Substitutions in a nanobody against an S4 domain protein

The target is an RNA-binding S4 domain-containing protein from Pseudomonadota.

Target sequence: MRIDKWLFFARFIKARSQAAALVEAGEVQLNGRVVSKTAQAVKIGDVLVFPTGKRWRQVEVLDLGSRRGPAPEARTLYRELEPPPRPEDDFL

Starting nanobody, numbered sequentially along the chain: EVQLVESGGGVVQPGGSLRLSCAASGFKFSEYSMSWVRQAPGKGPEWVSAISFGGLFTYYADSVKGRFTISRDNSKNTLYLQMNSLRPEDTALYYCAKDMGYSRGGRFKISSQGTLVTVSS

The two are predicted to dock like this:
């Protein structure tokens, strides 16, 4: 499935064109690499990292879905991951 | 191998402006969020601002909102901080830091000398 379509189905972004714009802007990582192709394939088990207006999201793809359903259905498409530990101490 | 070099600091009167730059090398700059952190004399470090991988999302500490603007140019591996309406309490050594984008005000690795900003009348 296309990464922009999946972001839309999972309800991270309200419009598919806005999801495509986020990907094209280099704001989405797929498995640790920034991707820019809106048609980039995603599969079950992939890890996505991307910003939202409120906070960064890190999610594992659990299902590709078949539509942009209501929020409870959309939440079944992914699992939120804890941020990875930083490799070194920060001074704060 | 990772290098961050800040520049653009100096002495300015209250109400003045400065633009800081941070030149990055030794890592894939566009794959990291970036932050500005400052440390005033005799104080602990304070997170100032952060910017997303592609630059579309920016975050600010309440103490600088409306006065400071973070930006980046991924083609030049450079991070910027435009500081307007400067106050004496903005006097500090300013550092840039790479971040994995997981939190505002989170922990930062500081590996640079910073650039000094002094705001005095």
């Amino acid at each position: 499935m296309r990464i922009d379509k999946w972001l839309f189905f999972a309800r991270f972004i309200k419009a598919r064109s806005q999801a495509a714009a986020l990907v094209e802007a280099g704001e989405v990582q797929l498995n640790g690499r920034v991707v820019s192709k809106t048609a980039q394939a995603v599969k079950i088990g992939d890890v996505l990292v991307f910003p939202t207006g409120k906070r960064w999201r890190q999610v594992e793809v659990l299902d590709l879905g078949s539509r942009r359903g209501p929020a409870p259905e959309a939440r079944t498409l992914y699992r939120e991951l804890e941020p990875p530990p930083r490799p070194e101490d920060d001074f704060l | 191998e990772v290098q961050l070099v800040e520049s653009g600091g100096g002495v300015v009167q209250p109400g003045g402006s400065l633009r800081l730059s941070c030149a990055a090398s030794g890592f894939k700059f566009s794959e990291y969020s970036m932050s500005w952190v400052r440390q005033a004399p005799g104080k602990g470090p304070e997170w100032v601002s952060a910017i997303s991988f592609g630059g579309l999302f920016t975050y600010y500490a309440d103490s600088v909102k409306g006065r400071f603007t973070i930006s980046r140019d991924n083609s030049k591996n450079t991070l910027y901080l435009q500081m307007n309406s400067l106050r004496p309490e903005d006097t500090a050594l300013y550092y840039c830091a790479k971040d994995m984008g997981y939190s505002r005000g989170g922990r930062f690795k500081i590996s640079s000398q910073g650039t000094l900003v002094t705001v005095s009348s």

All structures and changes in binding described here are computed predictions, not measurements.

The first variant, S52N, gives a large predicted loss against the starting design, which remains the baseline. Binder Ser52 hydrogen-bonds to target Glu27 and lies against target Trp56. With asparagine, the model cannot place the nanobody reliably, so it is only an inference that the longer side chain fits poorly.

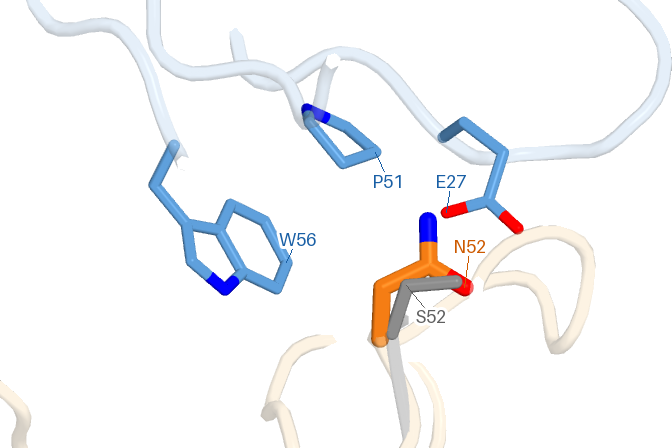
S52N laid onto the earlier design's pose, with the old side chain gray, the new one orange, and target Glu27, Pro51 and Trp56 blue. Throughout, dashed lines are the polar contacts of just the one model drawn; the discussion ignores those that don't recur across predictions.

With G101F, predicted affinity is about the same, and the baseline keeps glycine. Binder Gly101 has no consistent partner, whereas phenylalanine reaches target Trp56. Changes elsewhere may offset this: binder Phe108 leaves target Asp90, and binder Lys28 approaches the similarly charged target Arg33.

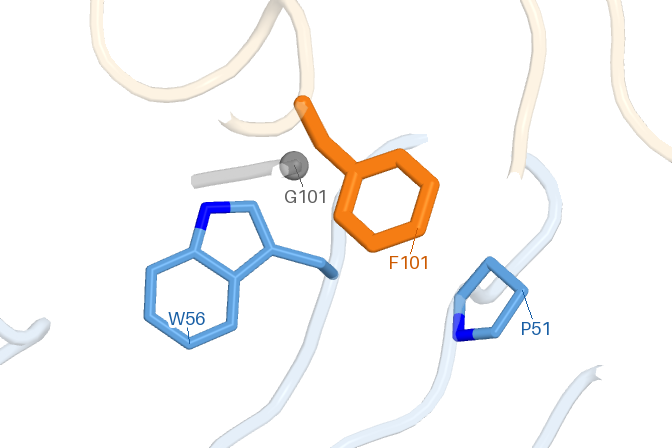
G101F beside target Pro51 and Trp56.

S33V is predicted to bind more tightly and becomes the baseline. Serine and valine both touch target Trp56, so no new partner explains the result. A nonpolar side chain probably suits the indole ring better than a hydroxyl does.

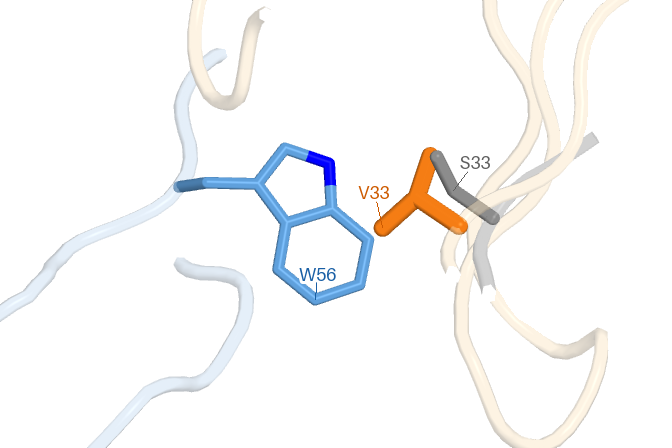
S33V beside target Trp56.

V33F brings a predicted gain and is carried forward. Valine meets only Trp56 on the target, while phenylalanine also reaches Pro51, plausibly filling the space between these rings. Elsewhere, binder Arg107 meets target Trp56, and binder Phe108 forms a backbone hydrogen bond with target Leu92.

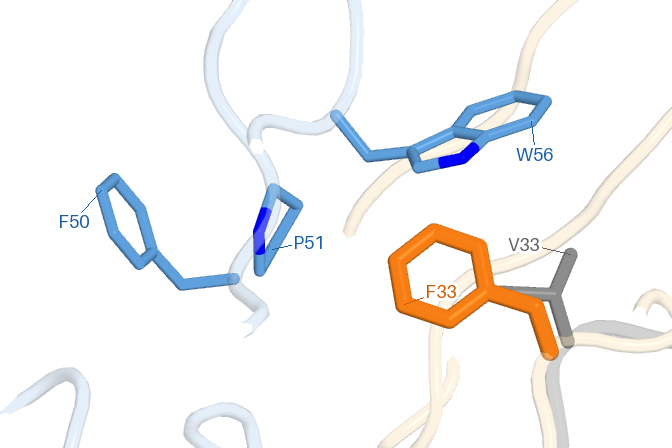
V33F with target Phe50, Pro51 and Trp56.

Predicted affinity falls sharply with S52G, so serine stays. In this baseline, binder Ser52 hydrogen-bonds to target Glu27 and rests on target Pro51. Glycine only grazes Glu27. Taken with the asparagine result, this suggests that the site needs a small hydrogen-bond donor in just the right place.

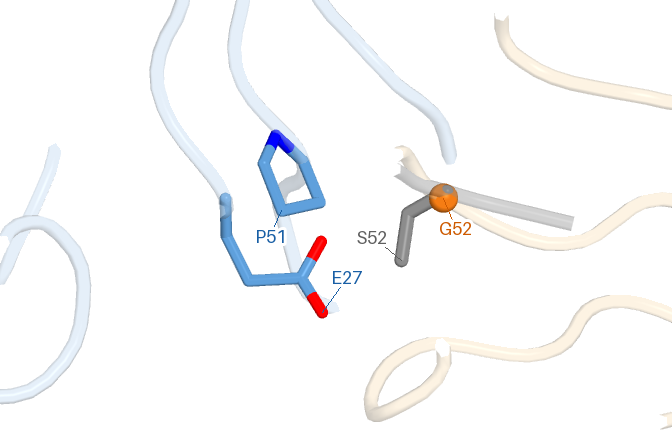
S52G with target Glu27 and Pro51.

Y59N is far inferior by the score and is dropped. Binder Tyr59 hydrogen-bonds to the backbone of target Thr52 and lies along target Lys54, Arg55 and Trp56. Asparagine retains only a faint contact with Lys54. Although it can form hydrogen bonds, it seems too short to replace the ring and its distant hydroxyl.

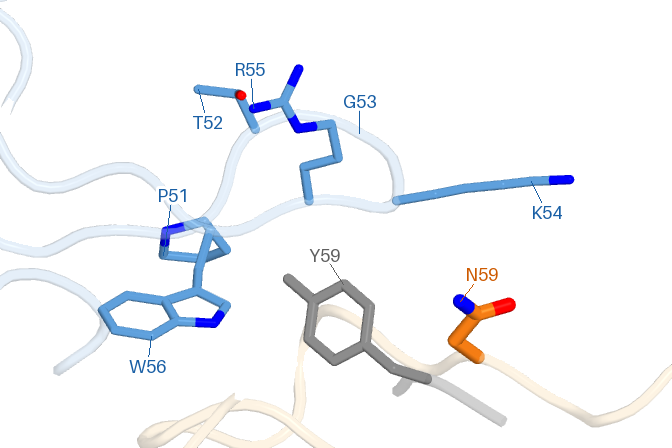
Y59N with the target stretch from Pro51 to Trp56.

F53L is predicted to bind much more weakly, leaving the baseline as it is. The ring of binder Phe53 covers target Glu27, Gln29, Val34 and Val49. Leucine preserves the backbone hydrogen bond to Glu27 but touches only that residue. A broad, flat ring appears to match this patch better than a branched chain.

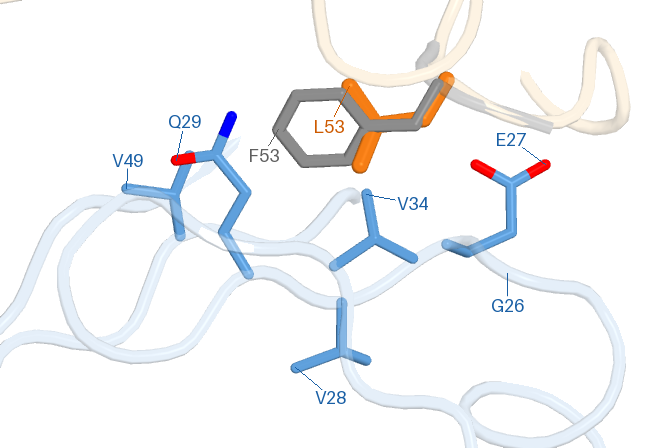
F53L with target Glu27, Gln29, Val34 and Val49.

F57K produces a predicted loss and is not kept. Binder Phe57 sits against target Leu22, Pro51, Thr52 and Gly53, of which lysine retains only Pro51. The backbone bond from binder Phe53 to target Glu27 also disappears. A flexible, charged chain is probably a poor cover for this mostly nonpolar surface.

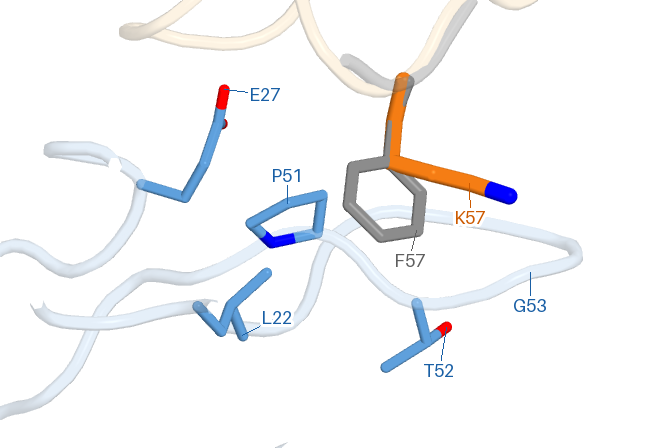
F57K with target Leu22, Pro51, Thr52 and Gly53.

By the model, F33E is much less likely to bind, and phenylalanine remains. Glutamate still touches target Trp56 but loses target Pro51, and the nanobody shifts on the target, parting binder Ala50 from Trp56. The likely cost is putting a carboxylate, which prefers water, against nonpolar rings.

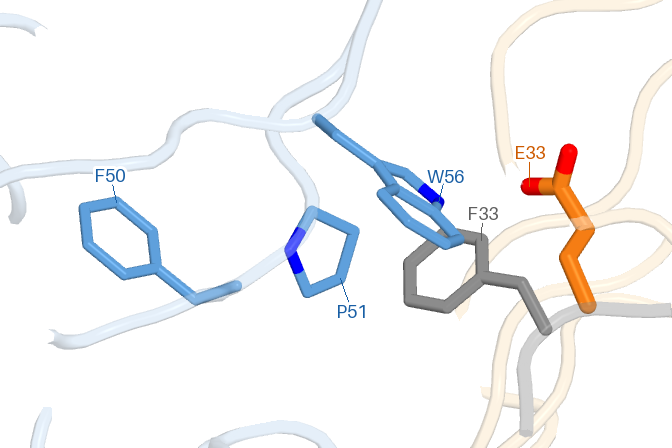
F33E with target Phe50, Pro51 and Trp56.

E31F gives a large predicted loss and is set aside. Both residues make a backbone hydrogen bond to target Gln29 and touch target Val34, so the local contacts do not explain it. The bulky ring may disturb the wider fit, since binder Phe53 loses Val34, and binder Ala50 and Tyr59 lose target Trp56. Removing a negative charge near target Arg33 could also matter.

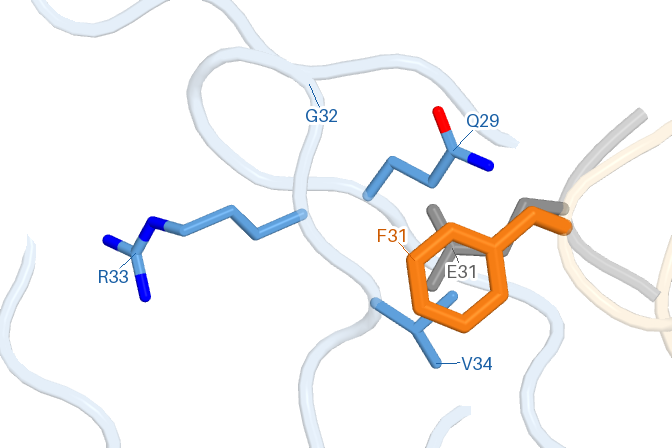
E31F with target Gln29, Arg33 and Val34.

With F57W, predicted affinity falls, and the baseline stands. Tryptophan keeps phenylalanine's contacts with target Leu22 and Pro51 and adds target Glu27, but it gives up Thr52 and Gly53 in the target loop. Being aromatic is apparently not enough here, as the smaller ring seems to follow the loop more closely.

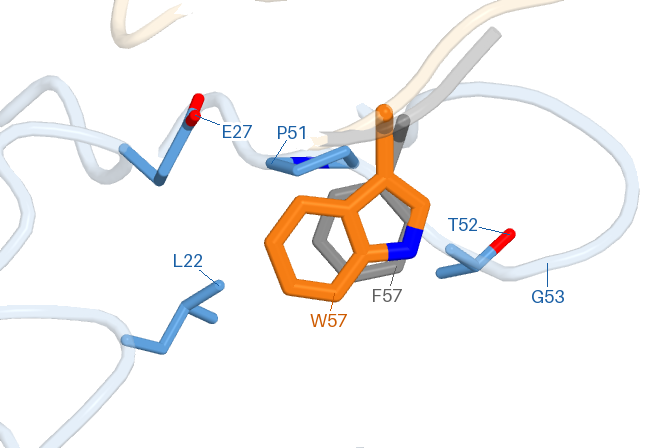
F57W with target Leu22, Glu27, Pro51, Thr52 and Gly53.

E31D is superior by the score and joins Phe33 in the baseline. The backbone hydrogen bond to target Gln29 persists. Where glutamate simply leans on target Val34, aspartate hydrogen-bonds to that residue's backbone and lies against target Arg33. The shorter chain probably positions the same negative charge more usefully.

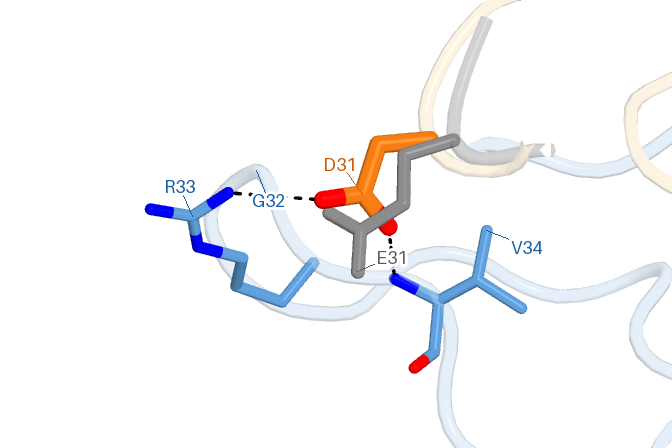
E31D with target Gly32, Arg33 and Val34.

F33V, made on this new baseline, is predicted to bind more weakly and is not retained. Valine holds target Trp56 but no longer reaches target Pro51, and binder Ser52 loses Pro51 as well. This agrees with the earlier comparison of the two residues and suggests that the ring also supports neighboring contacts.

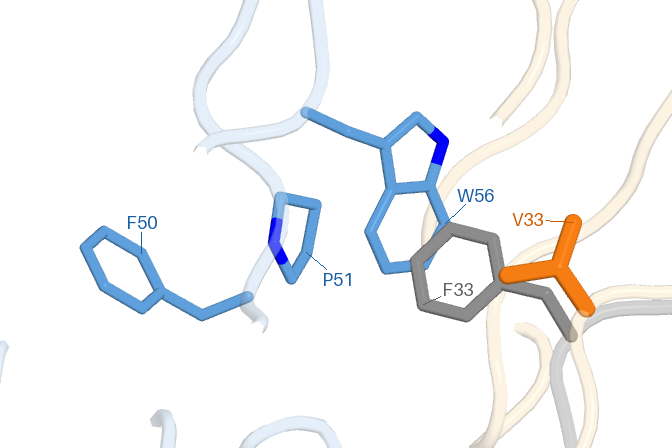
F33V with target Phe50, Pro51 and Trp56.

F53L, now alongside binder Asp31, again shows a large predicted loss, so Phe53 stays. This time leucine touches target Glu27, Val28, Gln29 and Val34 and keeps the backbone bond to Glu27. Both leucine variants miss target Val49, which may be an important part of what phenylalanine provides.

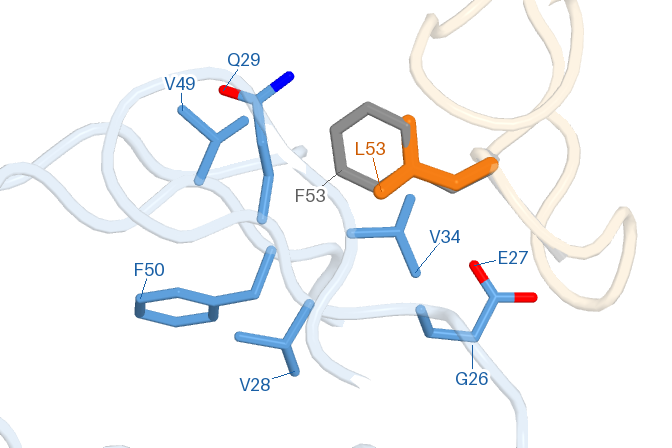
F53L with target Glu27, Val28, Gln29, Val34 and Val49.

Y102F leaves predicted affinity essentially unchanged, and tyrosine is kept. Binder Tyr102 makes a backbone hydrogen bond to target Gln58 and touches target Leu81 and Glu82. Phenylalanine instead settles against target Trp56, Pro83 and Pro84. The two arrangements seem to be of similar worth.

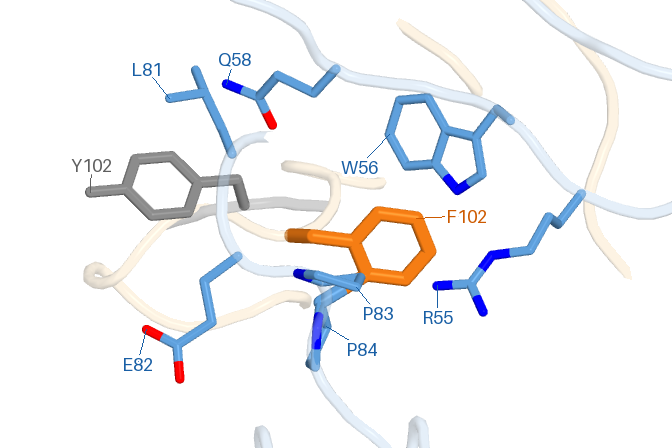
Y102F with target Trp56, Gln58 and Leu81 through Pro84.

G101I is about level with the baseline by the score and is not adopted. Glycine only brushes target Trp56, Gln58 and Pro84. Isoleucine makes fuller contact with Trp56, but binder Asp99 loses that residue and binder Tyr102 loses target Glu82. As with phenylalanine at this position, added bulk seems merely to trade contacts.

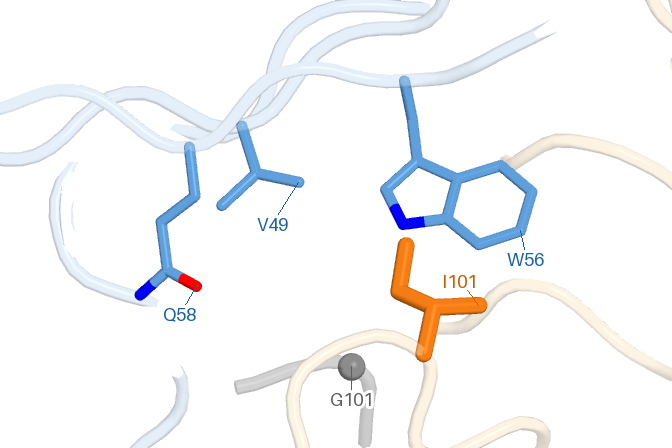
G101I with target Val49, Trp56 and Gln58.

For F53W, predicted affinity falls steeply, and the baseline is unchanged. Tryptophan covers the same target residues as phenylalanine and adds target Trp56, but loses the backbone hydrogen bond to target Glu27. Binder Phe33 and Ser52 also leave target Pro51, and binder Tyr59 loses its bond to target Thr52. The larger ring probably pushes the surrounding interface out of place.

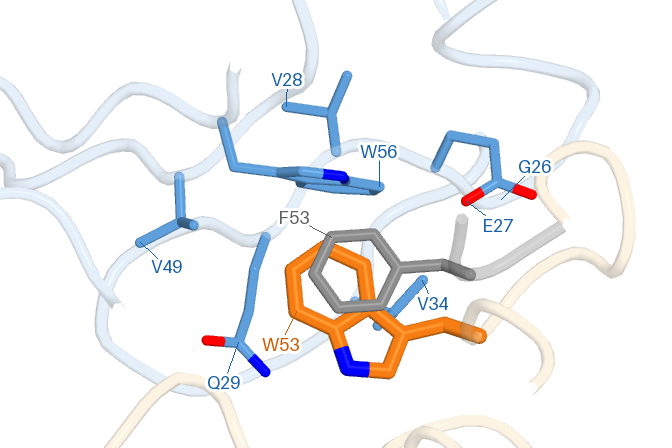
F53W with target Glu27, Gln29, Val34, Val49 and Trp56.

The best design overall carries E31D/S33F relative to the start. It is predicted to bind far more tightly than the starting nanobody, and its interface is modelled with confidence.

Final sequence: EVQLVESGGGVVQPGGSLRLSCAASGFKFSDYFMSWVRQAPGKGPEWVSAISFGGLFTYYADSVKGRFTISRDNSKNTLYLQMNSLRPEDTALYYCAKDMGYSRGGRFKISSQGTLVTVSS

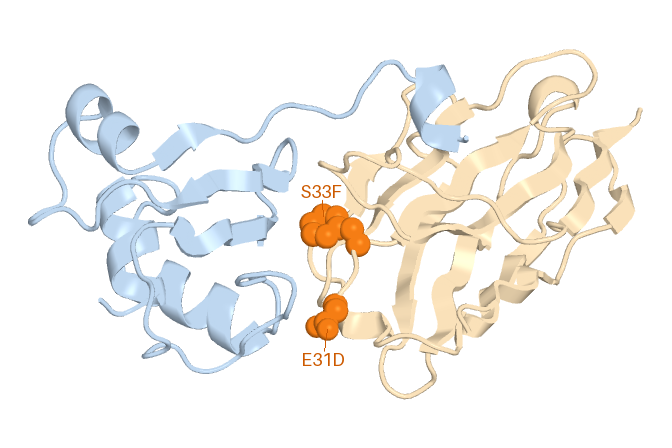
The final complex, with the target pale blue, the binder pale orange, and the E31D/S33F side chains as orange spheres.

The predictions favor a binder that surrounds target Glu27 with hydrogen bonds and covers the surface around target Pro51 and Trp56 with aromatic rings of the right size. The bonds come from binder Ser52 and the backbone of binder residues 53 to 56. Among the binder's rings, Phe33 spans target Pro51 and Trp56, Phe53 reaches target Val34 and Val49, Phe57 covers target Leu22 and Pro51 through Gly53, and Tyr59 bonds to the backbone of target Thr52. At binder position 31, a short acidic side chain is favored beside target Arg33. Binder Val37, Pro45 and Phe108 also meet target Phe91, though no variant tests them.

By the model, the substitutions to avoid are asparagine or glycine at binder position 52, leucine or tryptophan at 53, lysine or tryptophan at 57, a short amide at 59, a small or acidic residue at 33, and a bulky ring at 31. Positions 101 and 102 tolerate the nonpolar replacements tried, with no predicted gain.